The target is 50S ribosomal protein L6 from a Micrarchaeota archaeon.

Target sequence: MRDIRVVVDSSVRVEDNKVIIGDYELKFKGEGLRIWIENGELMVEAKNRAMINTVKRKVLNLLKGIKEPYRMELVARYLHFPIKLVYKDNVLEIQNFLGEKKPRYAKIPKGVKVEIKGQNIILSSPDKELLGQAYTNIKRAVFIREKDRRVFQDGIYKVIL

Starting minibinder sequence: DEEDEKTWDAYMKEDDEFRKRYFKAMEEAKGFDGEEYEKLADKFYKEEEELLDKYEDFFDERQ

A model of the two together, with the target as the first chain:
Amino acid sequence: MRDIRVVVDSSVRVEDNKVIIGDYELKFKGEGLRIWIENGELMVEAKNRAMINTVKRKVLNLLKGIKEPYRMELVARYLHFPIKLVYKDNVLEIQNFLGEKKPRYAKIPKGVKVEIKGQNIILSSPDKELLGQAYTNIKRAVFIREKDRRVFQDGIYKVIL
Amino acid sequence: DEEDEKTWDAYMKEDDEFRKRYFKAMEEAKGFDGEEYEKLADKFYKEEEELLDKYEDFFDERQ
């Protein structure tokens, strides 16, 4: 039997093997896995130490990430056709890309907050994995294949400071 | 999570390095004829797709 204690506040709930923090949830699977809250502390029982450490790590990272989310700032660049950015229903819509009539679309994972400020996109999440997936989806959406990229460098790029 | 941190850092580093090589290559290719440019462009298209696939698979397996 093994348990790890993590101090939690009232925003943290546990349902079976699911830890819920605000609007976020972490679902765990494992043989002999049991998770509960006792005296303001998250308790974990599992068959092996690796599972206990995984639960502890992910819960601590989510708690920290909710207070201080990881951020990535992107900028839409264009030569001739002003790009319009619209975010709705977990989809980033990239309008007028290269003057195309049909918008380009990038699916944004739940758990990634999107803020659009003109040509800038601010992505934030307590979860770096979700943030990485959002970035990859955006890059795929603006992939230019059949144009001379020495001239057409339209795209969405990381802001480098 | 140390594995997630390492994967994120590796992705960002490889992406930054790819972008630097890409823009440098595009600048140097301004003197290329059409055939030379298409060969270079196909190489970078393939490399970019492989980079994105590599890290997308890692993130998908973690869901």

All structures here are computer models, and the effects on binding are predicted from them rather than measured.

## Variant 1: W8E/D9E/D16S

On the binder's first helix, W8 packs against target M72, K128, L131 and G132, D9 grazes target K128, and D16 forms a salt bridge with target K158. With W8E/D9E/D16S, predicted association deteriorates sharply. No reliable pose emerges, but a charged glutamate is probably a poor substitute for tryptophan on this largely nonpolar patch.

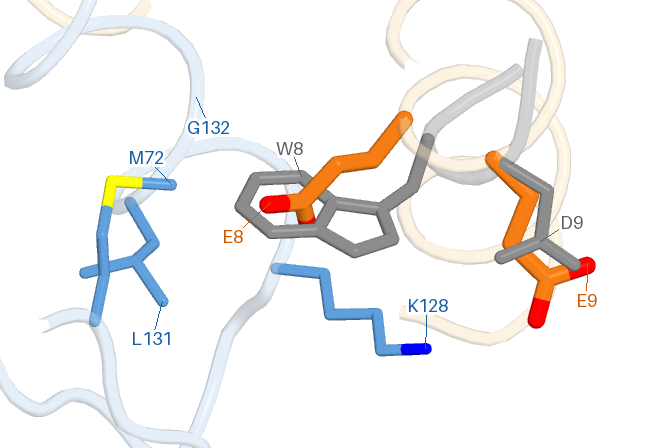
W8E/D9E overlaid on the earlier pose near target M72, K128, L131 and G132, with old side chains gray, new ones orange and target residues blue. Dashes in these pictures mark polar contacts in a single prediction; only those that persist from model to model count as bonds in the text.

## Variant 2: Y45F/L52S/F59M

On the second helix, Y45 hydrogen-bonds to the backbone of target R145, L52 lies against target T136, K139 and R140, and F59 against target E129 and G132. Y45F/L52S/F59M leaves the predicted hold looser than in the starting design. The pose is uncertain, though the missing hydroxyl and reduced nonpolar bulk could both contribute.

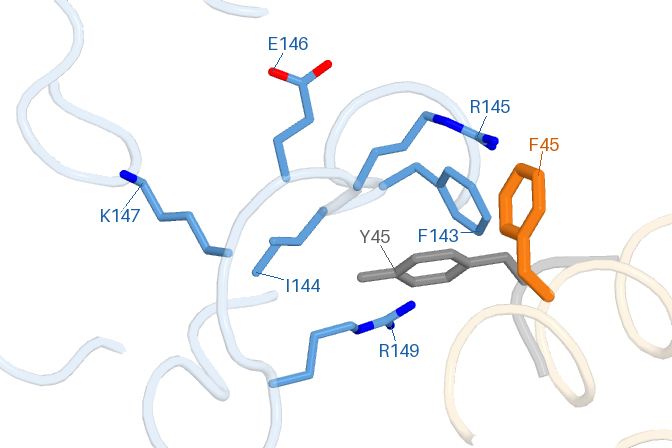
Y45F overlaid on the earlier pose, near target F143, R145 and R149.

## Variant 3: Y11M/Y22F/E48R

Binder Y11 touches target Y135 and hydrogen-bonds to T136. Binder Y22 rests on target R149, with which binder E48 forms a salt bridge. After Y11M/Y22F/E48R, the binder is expected to bind more loosely. Its placement is unresolved, but an arginine at 48 plausibly turns attraction to target R149 into repulsion.

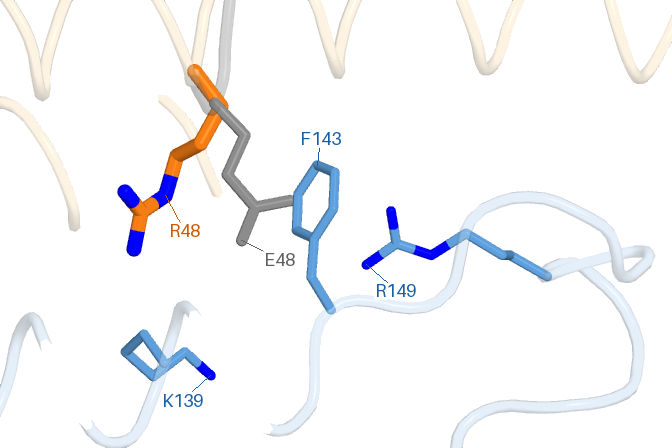
E48R overlaid on the earlier pose, near target K139, F143 and R149.

## Variant 4: E5Q/D15Q/Y22E

Binder E5 and D15 pair with target K128 and K158 respectively, D15 also hydrogen-bonds to target Y135, and Y22 contacts target R149. The E5Q/D15Q/Y22E complex is modelled as less tight than the starting one. Without a dependable pose, the neutralized acids and the lost ring are all suspects.

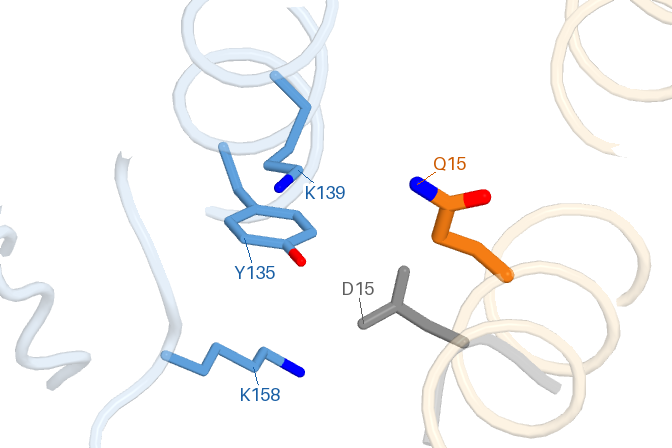
D15Q with target Y135, K139 and K158.

## Variant 5: F23Y/R62K

Binder F23 packs against target Q153 and Y157. Binder R62 forms a salt bridge with target E129, close to the like charge of target K58. The F23Y/R62K variant seems, in the model, to bind less strongly. Both mutations are conservative and the pose is unclear, so the contacts offer no explanation.

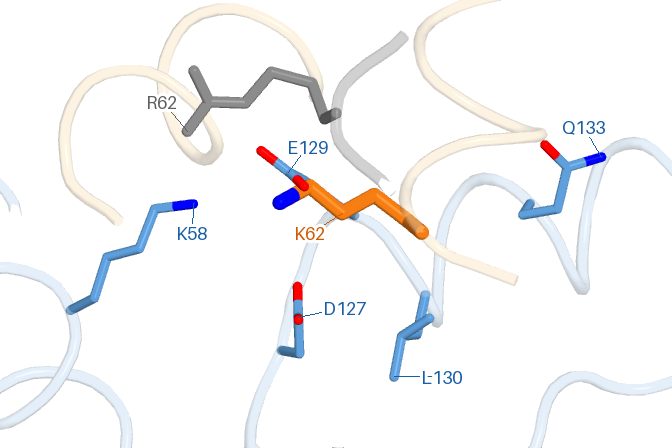
R62K overlaid on the earlier pose, near target K58, E129 and Q133.

## Variant 6: E5D/D15H

Binder E5 reaches target K128, while D15 engages target Y135 and K158. E5D/D15H is predicted to disfavor binding strongly. No trustworthy pose results, but histidine lacks the negative charge that probably suits position 15, and the shorter acid at 5 may add to the cost.

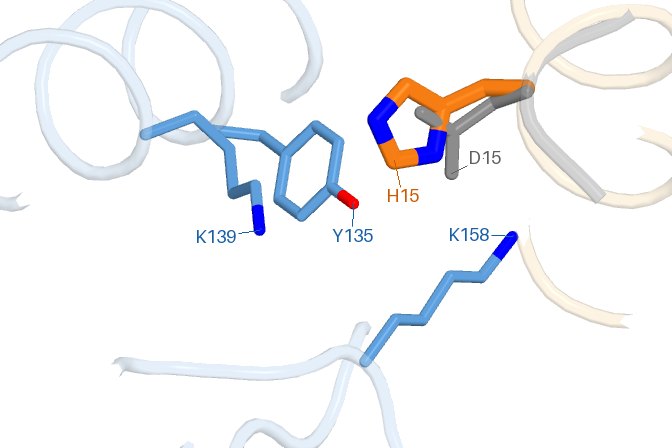
D15H with target Y135, K139 and K158.

## Variant 7: D15S/D16W/D53K

Binder D15 and D16 both pair with target K158, and D53 with target R140. With D15S/D16W/D53K, computed association falls steeply. The model cannot place the binder with confidence. Removing these acids and adding a lysine presumably clashes with the positive target surface.

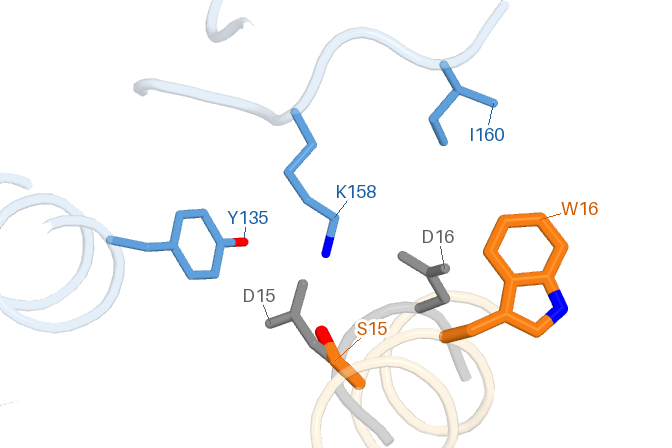
D15S/D16W overlaid on the earlier pose, near target Y135, K158 and I160.

## Variant 8: E5Y/Y55Q

Binder E5 has its salt bridge to target K128, whereas Y55, on the second helix, makes no lasting target contact. E5Y/Y55Q leaves the predicted hold tighter, and both mutations are carried forward.

Y5 packs against target E129, and Q55 hydrogen-bonds to target T136 and K139. Binder D15 gains a salt bridge to target K139, although W8 loses touch with target M72 and L131. The flexible amide at 55 seems to put an idle position to work, but the credit cannot be divided between the mutations.

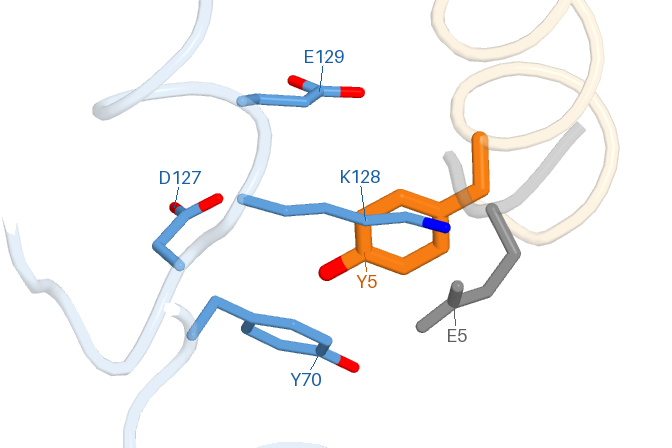
E5Y with target Y70, D127, K128 and E129.

## Variant 9: K30M/L52D

Binder K30 only brushes target R150, while L52 nestles among target K139, R140 and F143. After K30M/L52D, predicted binding is much looser than in the best design so far. No pose is dependable. Since serine at 52 also appears in a weaker variant, this site probably needs a nonpolar side chain against the phenyl ring and the long stems of the basic residues.

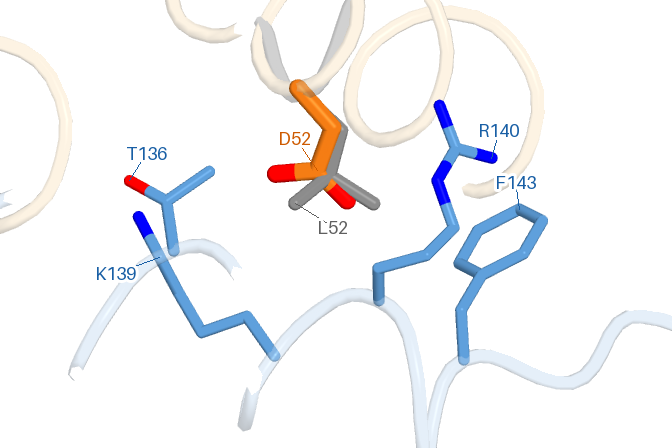
L52D overlaid on the earlier pose, near target T136, K139, R140 and F143.

## Variant 10: Y22F/E48R/E56N

Binder Y22 now hydrogen-bonds to target R149, E48 touches target F143, and E56 pairs with target R140. The Y22F/E48R/E56N complex is computed to be far less tight than the best design so far, with no clear pose. Variant 3 shares Y22F/E48R and loses less, hinting that the acid at 56 matters, though the backgrounds differ.

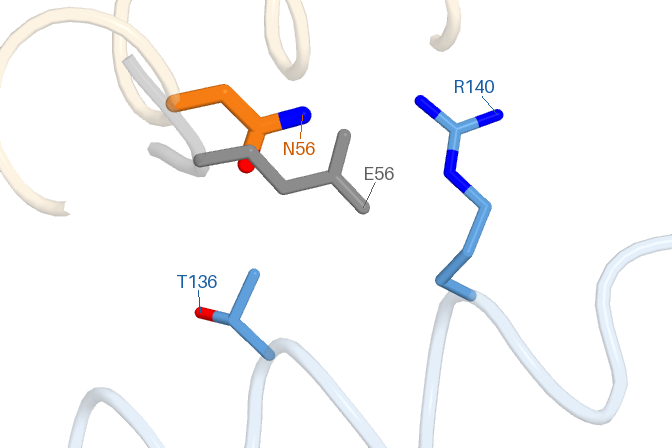
E56N overlaid on the earlier pose, near target T136 and R140.

## Variant 11: Y22N/Y37F/E56Q

Binder Y22 and E56 engage target R149 and R140 respectively. Binder Y37 packs against target D148 and R150 and hydrogen-bonds to the R149 backbone. The Y22N/Y37F/E56Q variant appears in the model to bind far less strongly. Its pose is unsettled, but losing the tyrosine hydroxyls and the charge at 56 plausibly loosens the grip on these arginines.

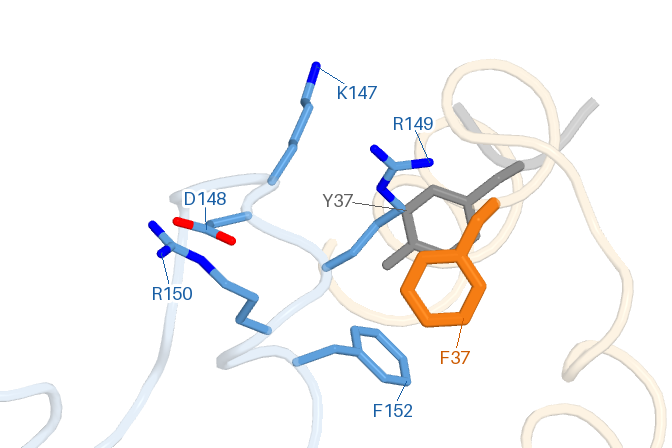
Y37F with target D148, R149, R150 and F152.

## Variant 12: D9Y/Y37Q

Binder D9 now forms a salt bridge with target K128, and Y37 sits against the target's D148–R150 loop. D9Y/Y37Q is predicted to disfavor binding. Y9 finds no stable partner, Q37 merely skims target V151, and binder Y22 loses its hydrogen bond to target R149. The lost charge pair and ring packing may both count.

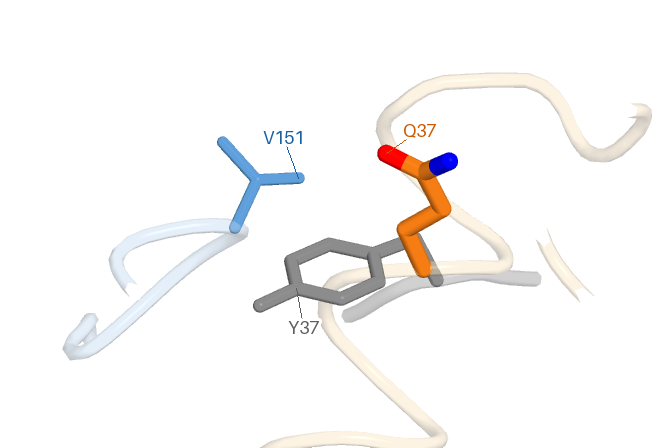
Y37Q near target V151, with the old binder overlaid on the new pose.

## Variant 13: R19Q/M26Q/D53Q

Binder R19 rests on target Y157, M26 on target R149 and R150, and D53 pairs with target R140. With R19Q/M26Q/D53Q, predicted association improves, and all three mutations are kept.

The pose shifts. Q19 hydrogen-bonds to the backbone of target K158, while Q26 and Y22 both do so to that of target F152. Binder D15 switches from target K139 back to K158, and Q53 hardly reaches target R140. New backbone bonds and the removal of a positive charge at 19 may outweigh the salt bridge lost at 53.

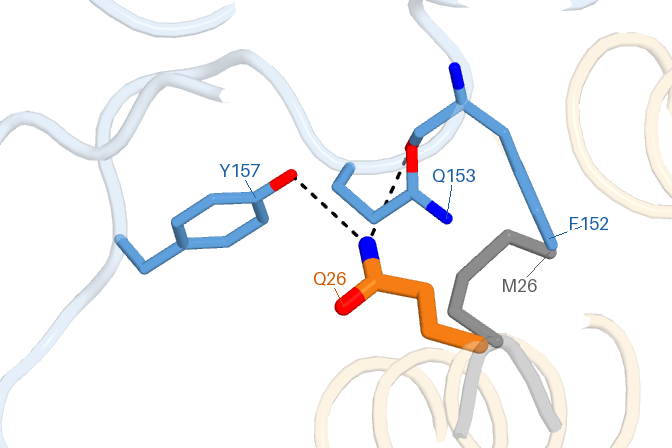
M26Q near target F152, Q153 and Y157, with the old binder overlaid on the new pose.

## Variant 14: M12F/F59I

Binder M12 touches target Y135 and K158, and F59 spans target E129, G132, Q133 and T136. M12F/F59I leaves the modelled hold tighter still, and both mutations are carried forward.

F12 packs against target M72, G132 and Y135, while I59 keeps only Q133 and T136. Binder Y5 now reaches target Y70 and D127, although binder D15 and R62 lose their salt bridges. A flat ring may fit well over the glycine, and the smaller isoleucine may let the helices settle, but neither is tested alone.

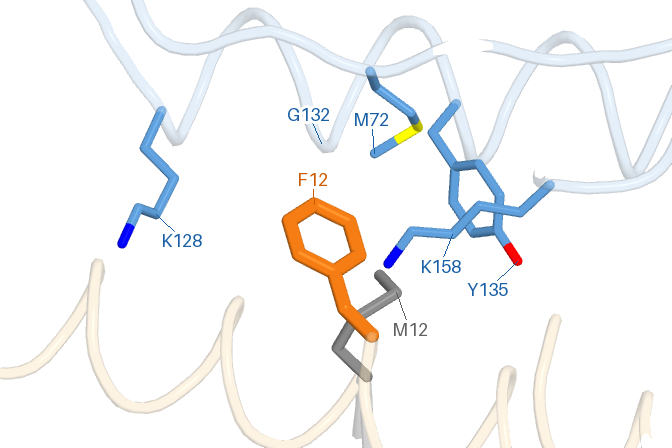
M12F with target M72, K128, G132, Y135 and K158.

## Variant 15: Y5E/Q55Y

These mutations restore the starting residues. Binder Y5 currently packs against target Y70 and D127–E129, with hydrogen bonds to D127 and the K128 backbone, and Q55 hydrogen-bonds to target T136. After Y5E/Q55Y, the binder is expected to bind much more loosely. E5 regains its salt bridge with target K128, but Y55 is again idle. That charge pair apparently cannot replace the combined packing and hydrogen bonding.

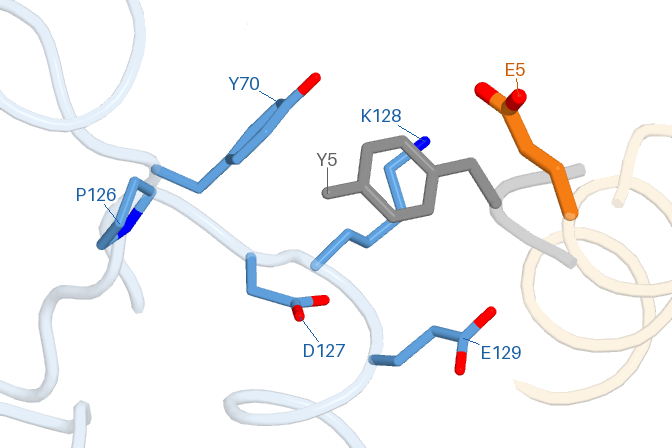
Y5E with target Y70, P126, D127, K128 and E129.

## Variant 16: Q26N/L40G

Binder Q26 hydrogen-bonds to the backbone of target F152, while L40, on the second helix, has no persistent target contact. The Q26N/L40G complex is predicted to be less tight than the best design so far. N26 still touches target F152 and Q153 but loses the hydrogen bond, probably because it is shorter. Glycine may also destabilize the binder's helix.

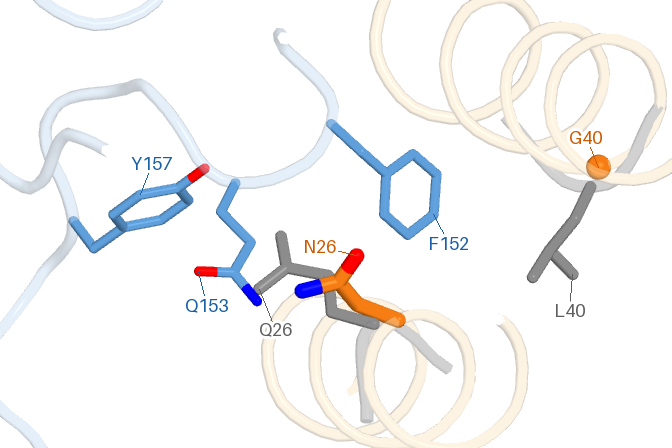
Q26N/L40G with target F152, Q153 and Y157.

## Variant 17: D4Y/D15A

Binder D4 sits against the like-charged target E129, and D15 hydrogen-bonds to target Y135. The D4Y/D15A variant seems, by prediction, to bind less strongly. Y4 gains a hydrogen bond to target E129, but A15 only packs against Y135, and binder Y5 loses target Y70 and D127. Those losses probably outweigh the relief of repulsion.

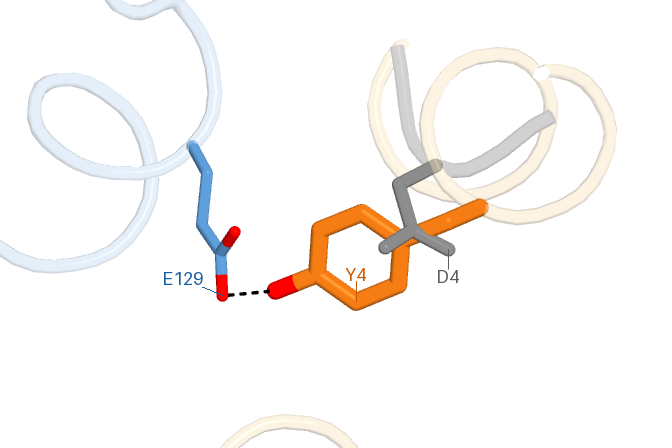
D4Y with target E129.

## What this target wants

The best design overall is variant 14, which carries E5Y/M12F/R19Q/M26Q/D53Q/Y55Q/F59I. It has a confidently modelled interface and is predicted to bind far better than the start.

Final sequence: DEEDYKTWDAYFKEDDEFQKRYFKAQEEAKGFDGEEYEKLADKFYKEEEELLQKQEDFIDERQ

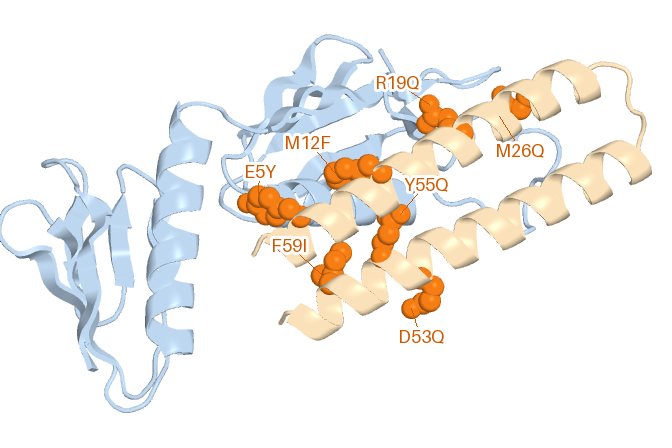
The final complex, with the target pale blue, the binder pale orange and side chains that differ from the start as orange spheres.

Because mutations come in groups, preferences at single positions are inferred. On the first helix, the predictions favor aromatic Y5, W8 and F12 against the target patch around Y70, M72, K128 and Y135. Binder Q19, Y22 and Q26 supply side chains long enough to hydrogen-bond to the target backbone at K158 and F152, while F23 packs against target Y157.

On the second helix, they favor rings at 37 and 45 against the target loop around F152, leucine at 52 beside target F143, and glutamine at 55 and isoleucine at 59 near target T136.

Acids appear to suit binder positions 9, 16 and 56, facing target K128, K158 and R140, and position 15, beside target Y135. The salt bridges at 5 and 53 seem expendable. The predictions argue against positive charge at 48 or 53, small or charged replacements at 8 or 52, shortening Q26, and replacing Y22 or Y37, even with phenylalanine.